Nanobody substitutions against a (2Fe-2S) ferredoxin domain-containing protein

The target was a (2Fe-2S) ferredoxin domain-containing protein from Bacteroidota, with the sequence: MNIKVCVGSSCHLKGSYDVIEVFKEILKKYDVEDLVDLQASFCLGFCSQGVTVKADDLDEPTVKQIGKDELFIHNVNKDNAEELFAKEIYPLLNLK

The starting nanobody, numbered sequentially along its chain, was: QVQLQESGGGLVQPGGSLRLSCAASGSIDIIIYMGWYRQTPGNQRELVATIYNRGTIEYADSLKGRFTISRENAENTVYLQMNSLKPEDTAIYYCKYRLIGLTSGLGDYWGQGTQVTVSS

Predicted structure:
Amino acid sequence: MNIKVCVGSSCHLKGSYDVIEVFKEILKKYDVEDLVDLQASFCLGFCSQGVTVKADDLDEPTVKQIGKDELFIHNVNKDNAEELFAKEIYPLLNLK
Amino acid sequence: QVQLQESGGGLVQPGGSLRLSCAASGSIDIIIYMGWYRQTPGNQRELVATIYNRGTIEYADSLKGRFTISRENAENTVYLQMNSLKPEDTAIYYCKYRLIGLTSGLGDYWGQGTQVTVSS
Repeated sequence: MNIKVCVGSSCHLKGSYDVIEVFKEILKKYDVEDLVDLQASFCLGFCSQGVTVKADDLDEPTVKQIGKDELFIHNVNKDNAEELFAKEIYPLLNLK
Repeated sequence: QVQLQESGGGLVQPGGSLRLSCAASGSIDIIIYMGWYRQTPGNQRELVATIYNRGTIEYADSLKGRFTISRENAENTVYLQMNSLKPEDTAIYYCKYRLIGLTSGLGDYWGQGTQVTVSS
């Protein structure tokens, strides 16, 4: 799985670095660093919606389950990143 | 809809052992991690040990090999084996689960607390 944090917009650039650092800590805390490739990415076209995070490179069972091969999460910041990760991303790792 | 049941506390002499257990029941989808905290009067709860979904274990630095966390996944149960107990281990011990419920979503759940007393 890849997690891509948008860094392409100047209006969100500093916020994007905070989000990347928080995600590094989240991946350690949830013991999934080896399952997730955390990347910076240029603007994903959603700059007015805060920091956008994309999850992609999903396995085939997950793609069938959610009906898409990628997931966008908008308005991510250092204060909500863990809740959004746990609700939206962590279940996609198939660790049941 | 998620409930925790702790057991195994009590009074023990210095050098003794206790085994705490904590079972989670209810509408559980995914357990993210489970563990143990302890609290003395006038202080914040402090981490004792955590076991993650994939089996990675984390201990508080001060407990250096006297305590062992383990789990039984089939019964959603976490254990704390406490050996070589000292009077400073006297506290209320709480289990904690971080999990995703089938209907409740992401949540933190705490046990009621069990008293451990180490006294000669």

Every structure and binding outcome here was computed, and none was measured.

The first design carried R54L and R98L. Binder R54 in CDR2 had hydrogen-bonded to the target's D31 backbone, salt-bridged D34 and touched L35 and L95, while R98 in CDR3 had bonded to target Y30 and E82. Swapping in the leucines left a weaker predicted binder. No reliable pose emerged, plausibly because leucine cannot replace arginine's polar bonds. The starting design remained the current lead.

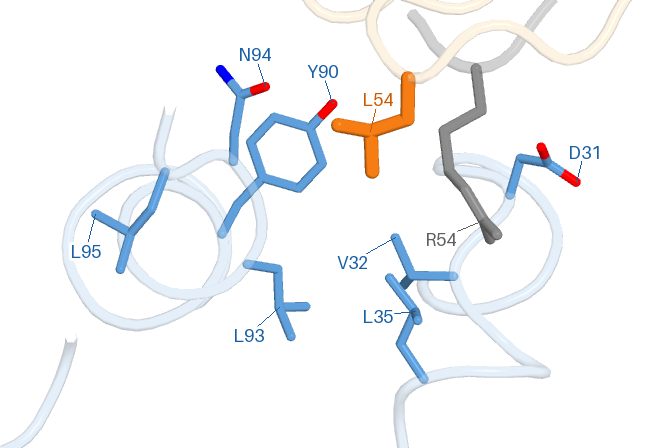
R54L near target D31, L35 and L95, with the old side chain gray, the new orange and target residues blue. Only one of the repeated predictions is pictured each time, with dashes for its possible hydrogen bonds; the description keeps to bonds found in a majority of the models.

Next came I30Q, Y52D and T56K. Binder I30 had rested against target K96, Y52 against K29 and D31, and T56 had hydrogen-bonded to D31. Predicted binding was sharply down against the current lead. The pose was uncertain, though an aspartate near target D31 could have been repelled.

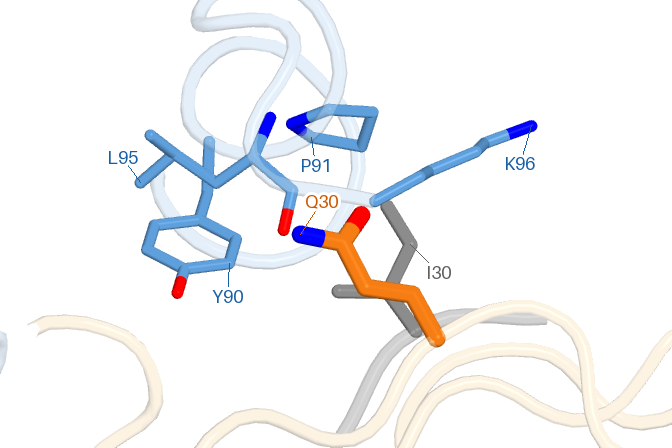
I30Q near target Y90, P91 and K96, overlaid on the earlier pose.

D29Y, N53R and I100L followed. Binder D29 in CDR1 had salt-bridged target K96, N53 had bonded to the L95 backbone, and I100 had grazed A86, Y90 and P91. The short version from the prediction was likely better binding. Y29 now lay on target P91, R53 on Y90, and L100 on A86 and K87. Binder L106 gained target E82, while the I30 contact with K96 and the R98 bond to Y30 disappeared. Broader packing on the target's helix may have outweighed the lost polar bonds. This became the current lead.

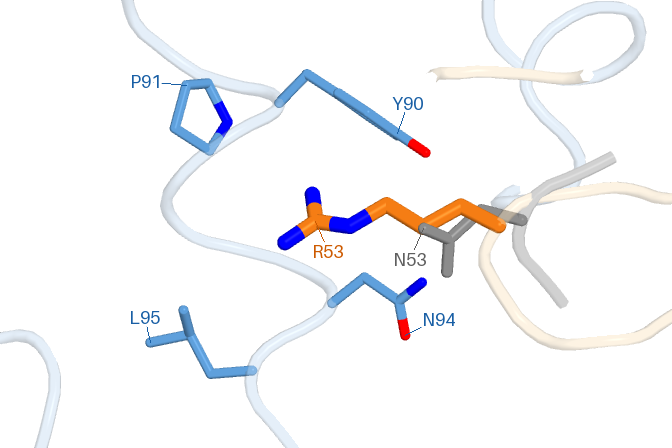
N53R beside target Y90, P91 and L95.

The next design combined Y33H, R98Y and L102Y. Binder Y33 had brushed target K29, R98 had salt-bridged E82, and L102 had made no lasting contact. In this variant, the modelled hold on the target was much stronger. Y98 hydrogen-bonded to target K29 and E82 and lay against K29 and Y30, and binder Y29 gained a bond to the K87 backbone. H33 remained marginal and Y102 stayed clear. Tyrosine's ring and hydroxyl seemed to suit the mixed aromatic and charged patch facing position 98, although that substitution was not isolated. All three were carried forward.

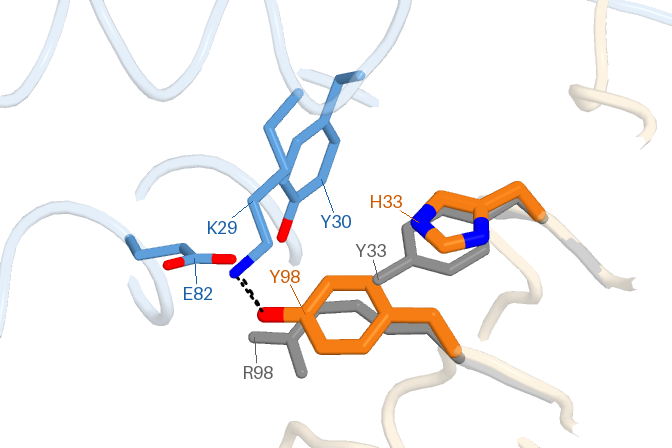
R98Y and Y33H near target K29, Y30 and E82.

R53K, T56S and Y98S came next. Binder R53 had touched target Y90 and L95, T56 had bonded to and leaned on D31, and Y98 had spanned K29, Y30 and E82. Swapping these in left a far weaker predicted binder. K53 kept the same partners and S56 kept only the hydrogen bond. S98 lost steady contact, and binder Y29 let go of target P91 and the K87 backbone. Removing the ring at 98 was the likeliest cost.

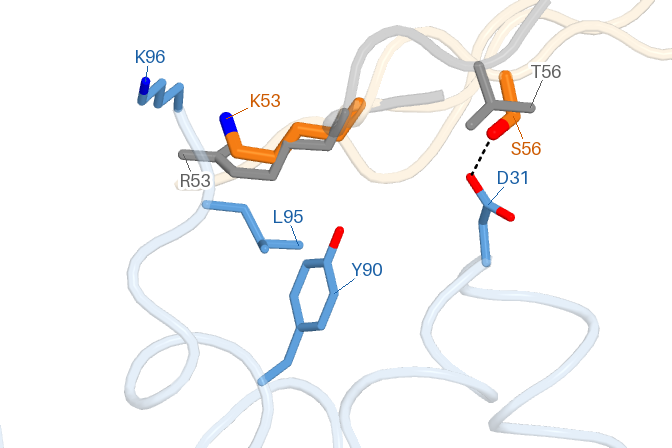
R53K and T56S near target D31, Y90 and L95.

I30M and I32L altered CDR1, where binder I30 had sat against target Y90 and P91, and I32 against Y30 and Y90. Computed binding fell steeply from the current lead. No dependable pose was found. Both replacements were still hydrophobic, which suggested that side-chain shape mattered here.

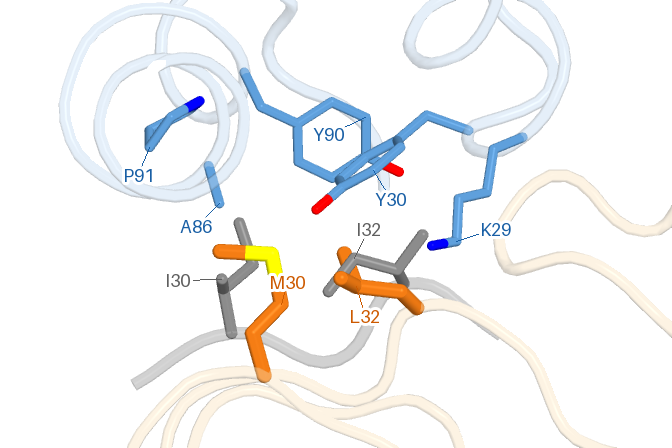
I32L and I30M near target Y30, Y90 and P91.

Y29Q and R54V were then paired. Binder Y29 had engaged target K87 and P91, and R54 had held D31, D34, L35 and L95. In short, much worse binding was predicted. Q29 and V54 only skimmed the target, and binder L106 lost target A86. Valine probably lacked the reach and charge for the acidic loop and D34, and glutamine a flat face for the proline.

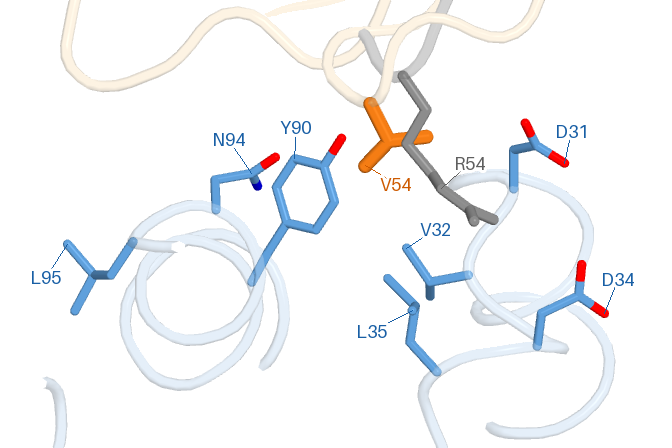
R54V near target D31, D34, L35 and L95.

Another design carried Y29N, I31T and L106K. Binder Y29 had rested on target K87 and P91, I31 had grazed Y90, and L106 had covered E82, E83 and A86. This variant's predicted grip was far weaker. N29 and T31 made no stable contact. K106 kept its neighbours and added a salt bridge to target E83, which apparently could not offset the CDR1 losses.

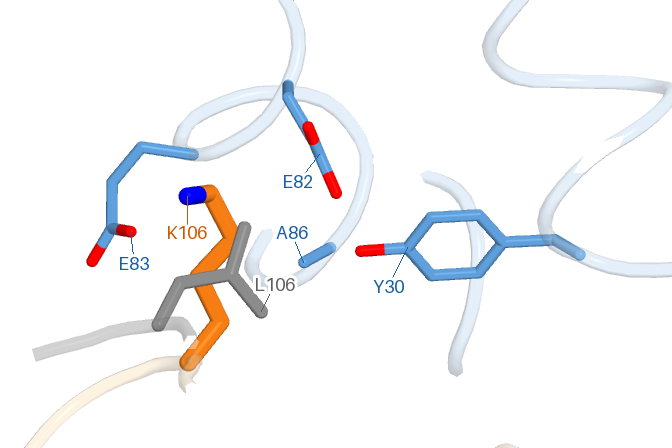
L106K beside target E82, E83 and A86.

I32W, T56G and Y98S followed. Binder I32 had touched target Y30 and Y90, T56 had bonded to D31, and Y98 to K29 and E82. The swap left a much weaker binder in the model. Its placement was unresolved. Tryptophan may have crowded the target tyrosines while the small residues gave up contacts.

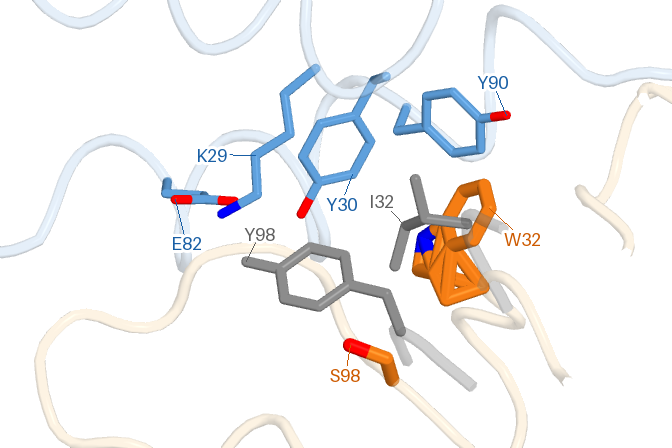
Y98S and I32W near target K29, Y30, E82 and Y90.

H33Y and R53K were tried together. Binder H33 had only brushed target K29, and R53 had lain against Y90 and L95. Predicted binding was up against the current lead. The restored Y33 settled onto target K29, perhaps because its larger ring reached the lysine's carbon chain. K53 kept arginine's partners, so contacts did not explain any contribution from it. This became the current lead.

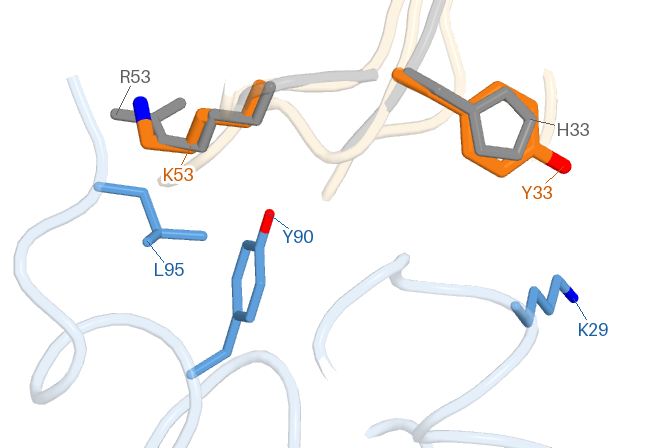
R53K and H33Y near target K29, Y90 and L95.

L100I and L106K changed CDR3, where binder L100 had touched target A86 and K87, and L106 had touched E82 and A86. The computed verdict was likely much worse binding. I100 made only glancing contact, and K106 salt-bridged target E82 but left A86. Binder Y29 and I30 both lost target P91, and Y29 lost its K87 bond. Poorer packing around A86 may have shifted CDR1 too.

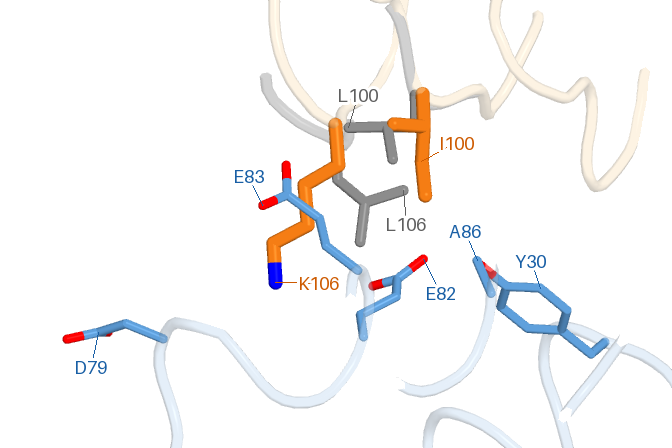
L106K and L100I near target E82, E83 and A86, with the old binder overlaid on the new pose.

Y52D, Y98F and L100V came next. Binder Y52 had leaned on target D31, Y98 had bonded to K29 and E82, and L100 had met A86 and K87. The variant's modelled hold was far weaker. D52 put a negative charge beside target D31. F98 kept the ring contacts without the hydrogen bonds, V100 kept leucine's partners, and binder Y29 lost its K87 bond. Repulsion and the missing hydroxyl were both plausible causes.

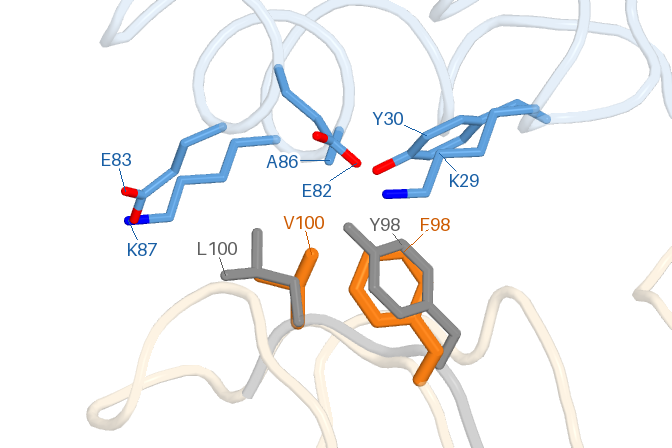
Y98F and L100V near target K29, Y30, E82, A86 and K87.

I32L, Y52D and L100E replaced binder residues that had touched target Y30 and Y90, D31, and A86 and K87, respectively. Swapping them in gave a much weaker predicted binder. No trustworthy pose was obtained, though adding acids against an already acidic surface could have contributed.

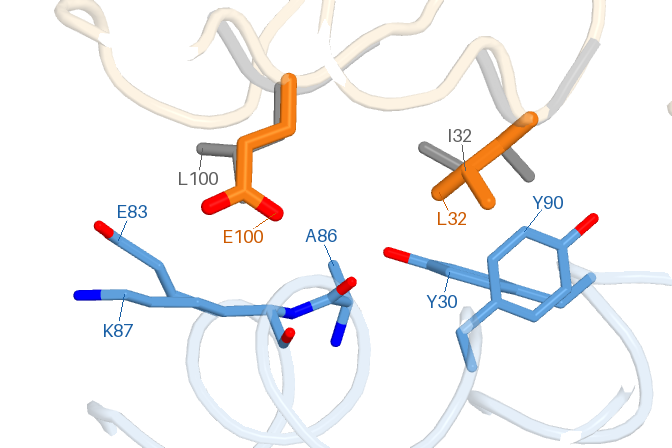
L100E and I32L near target Y30, A86, K87 and Y90, overlaid on the earlier pose.

Y33D, Y52E and R54V were also combined. Binder Y33 had rested on target K29, Y52 on D31, and R54 had bonded to D31 and D34. Expected binding was far below the current lead's. The model could not place the binder reliably. Adding acids while removing arginine probably clashed with the target's aspartates.

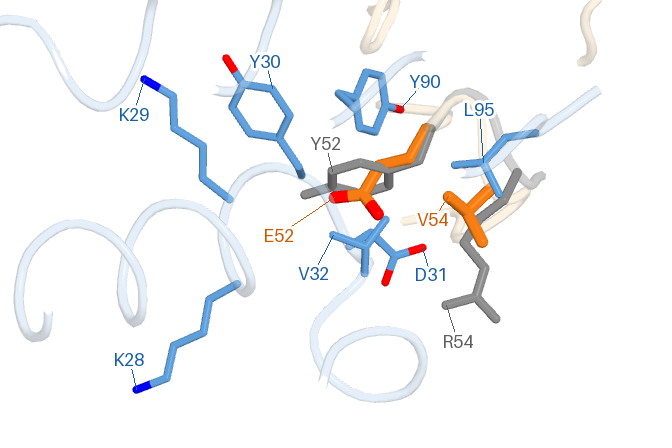
R54V and Y52E near target K29, D31 and L95, overlaid on the earlier pose.

Y29N, I32Q and Y52N followed. Binder Y29 had contacted target K87 and P91, I32 had met Y30 and Y90, and Y52 had met D31. Briefly, the prediction was much worse binding. The pose was again uncertain, and the amides presumably offered too little nonpolar surface.

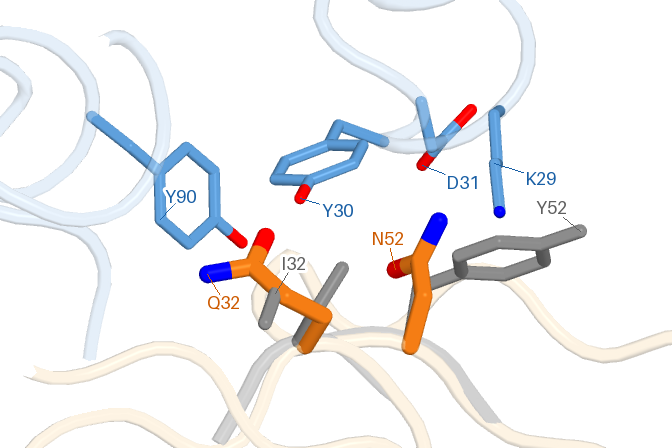
I32Q and Y52N near target Y30, D31 and Y90, overlaid on the earlier pose.

Y29V and T56I replaced binder residues that had hydrogen-bonded to the target's K87 backbone and to D31, respectively. This variant's predicted hold was much weaker. V29 lost steady contact, I56 touched target D31 without bonding, and binder R54 stopped resting against D31. Hydrophobicity alone seemed a poor replacement for reach and hydroxyl groups.

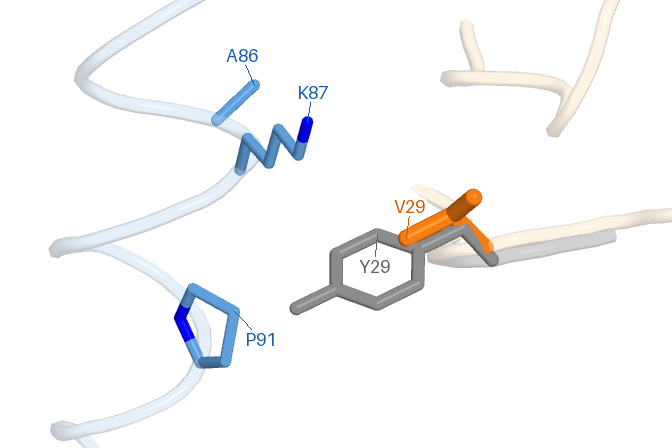
Y29V near target A86, K87 and P91.

The best design overall was the lead reached with H33Y and R53K. It differed from the start by D29Y, N53K, R98Y, I100L and L102Y, and had far better predicted binding and a confidently modelled interface. Its sequence was: QVQLQESGGGLVQPGGSLRLSCAASGSIYIIIYMGWYRQTPGNQRELVATIYKRGTIEYADSLKGRFTISRENAENTVYLQMNSLKPEDTAIYYCKYYLLGYTSGLGDYWGQGTQVTVSS

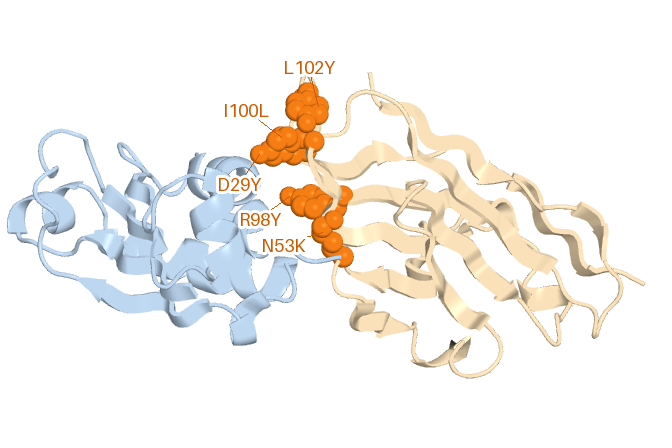
The final complex, with the target pale blue, the binder pale orange and side chains differing from the start as orange spheres.

No substitution was tested alone, so preferences at single positions remained inferences. On the target's helical patch of A86, K87, Y90 and P91, the predictions favored shaped nonpolar packing from binder Y29, I30, I32, L100 and L106, with the long side chain of K53 against target Y90 and L95. Around target K29, Y30 and E82, they favored tyrosine at binder 98, supplying both ring and hydroxyl, with Y33 alongside. At target D31 and D34, they favored a long cation at binder 54, a hydroxyl at 56 and an uncharged ring at 52. They disfavored designs with acids near target D31, smaller residues at binder 29 or 98, a reshaped I32, or lysine in place of L106, even when it gained a salt bridge.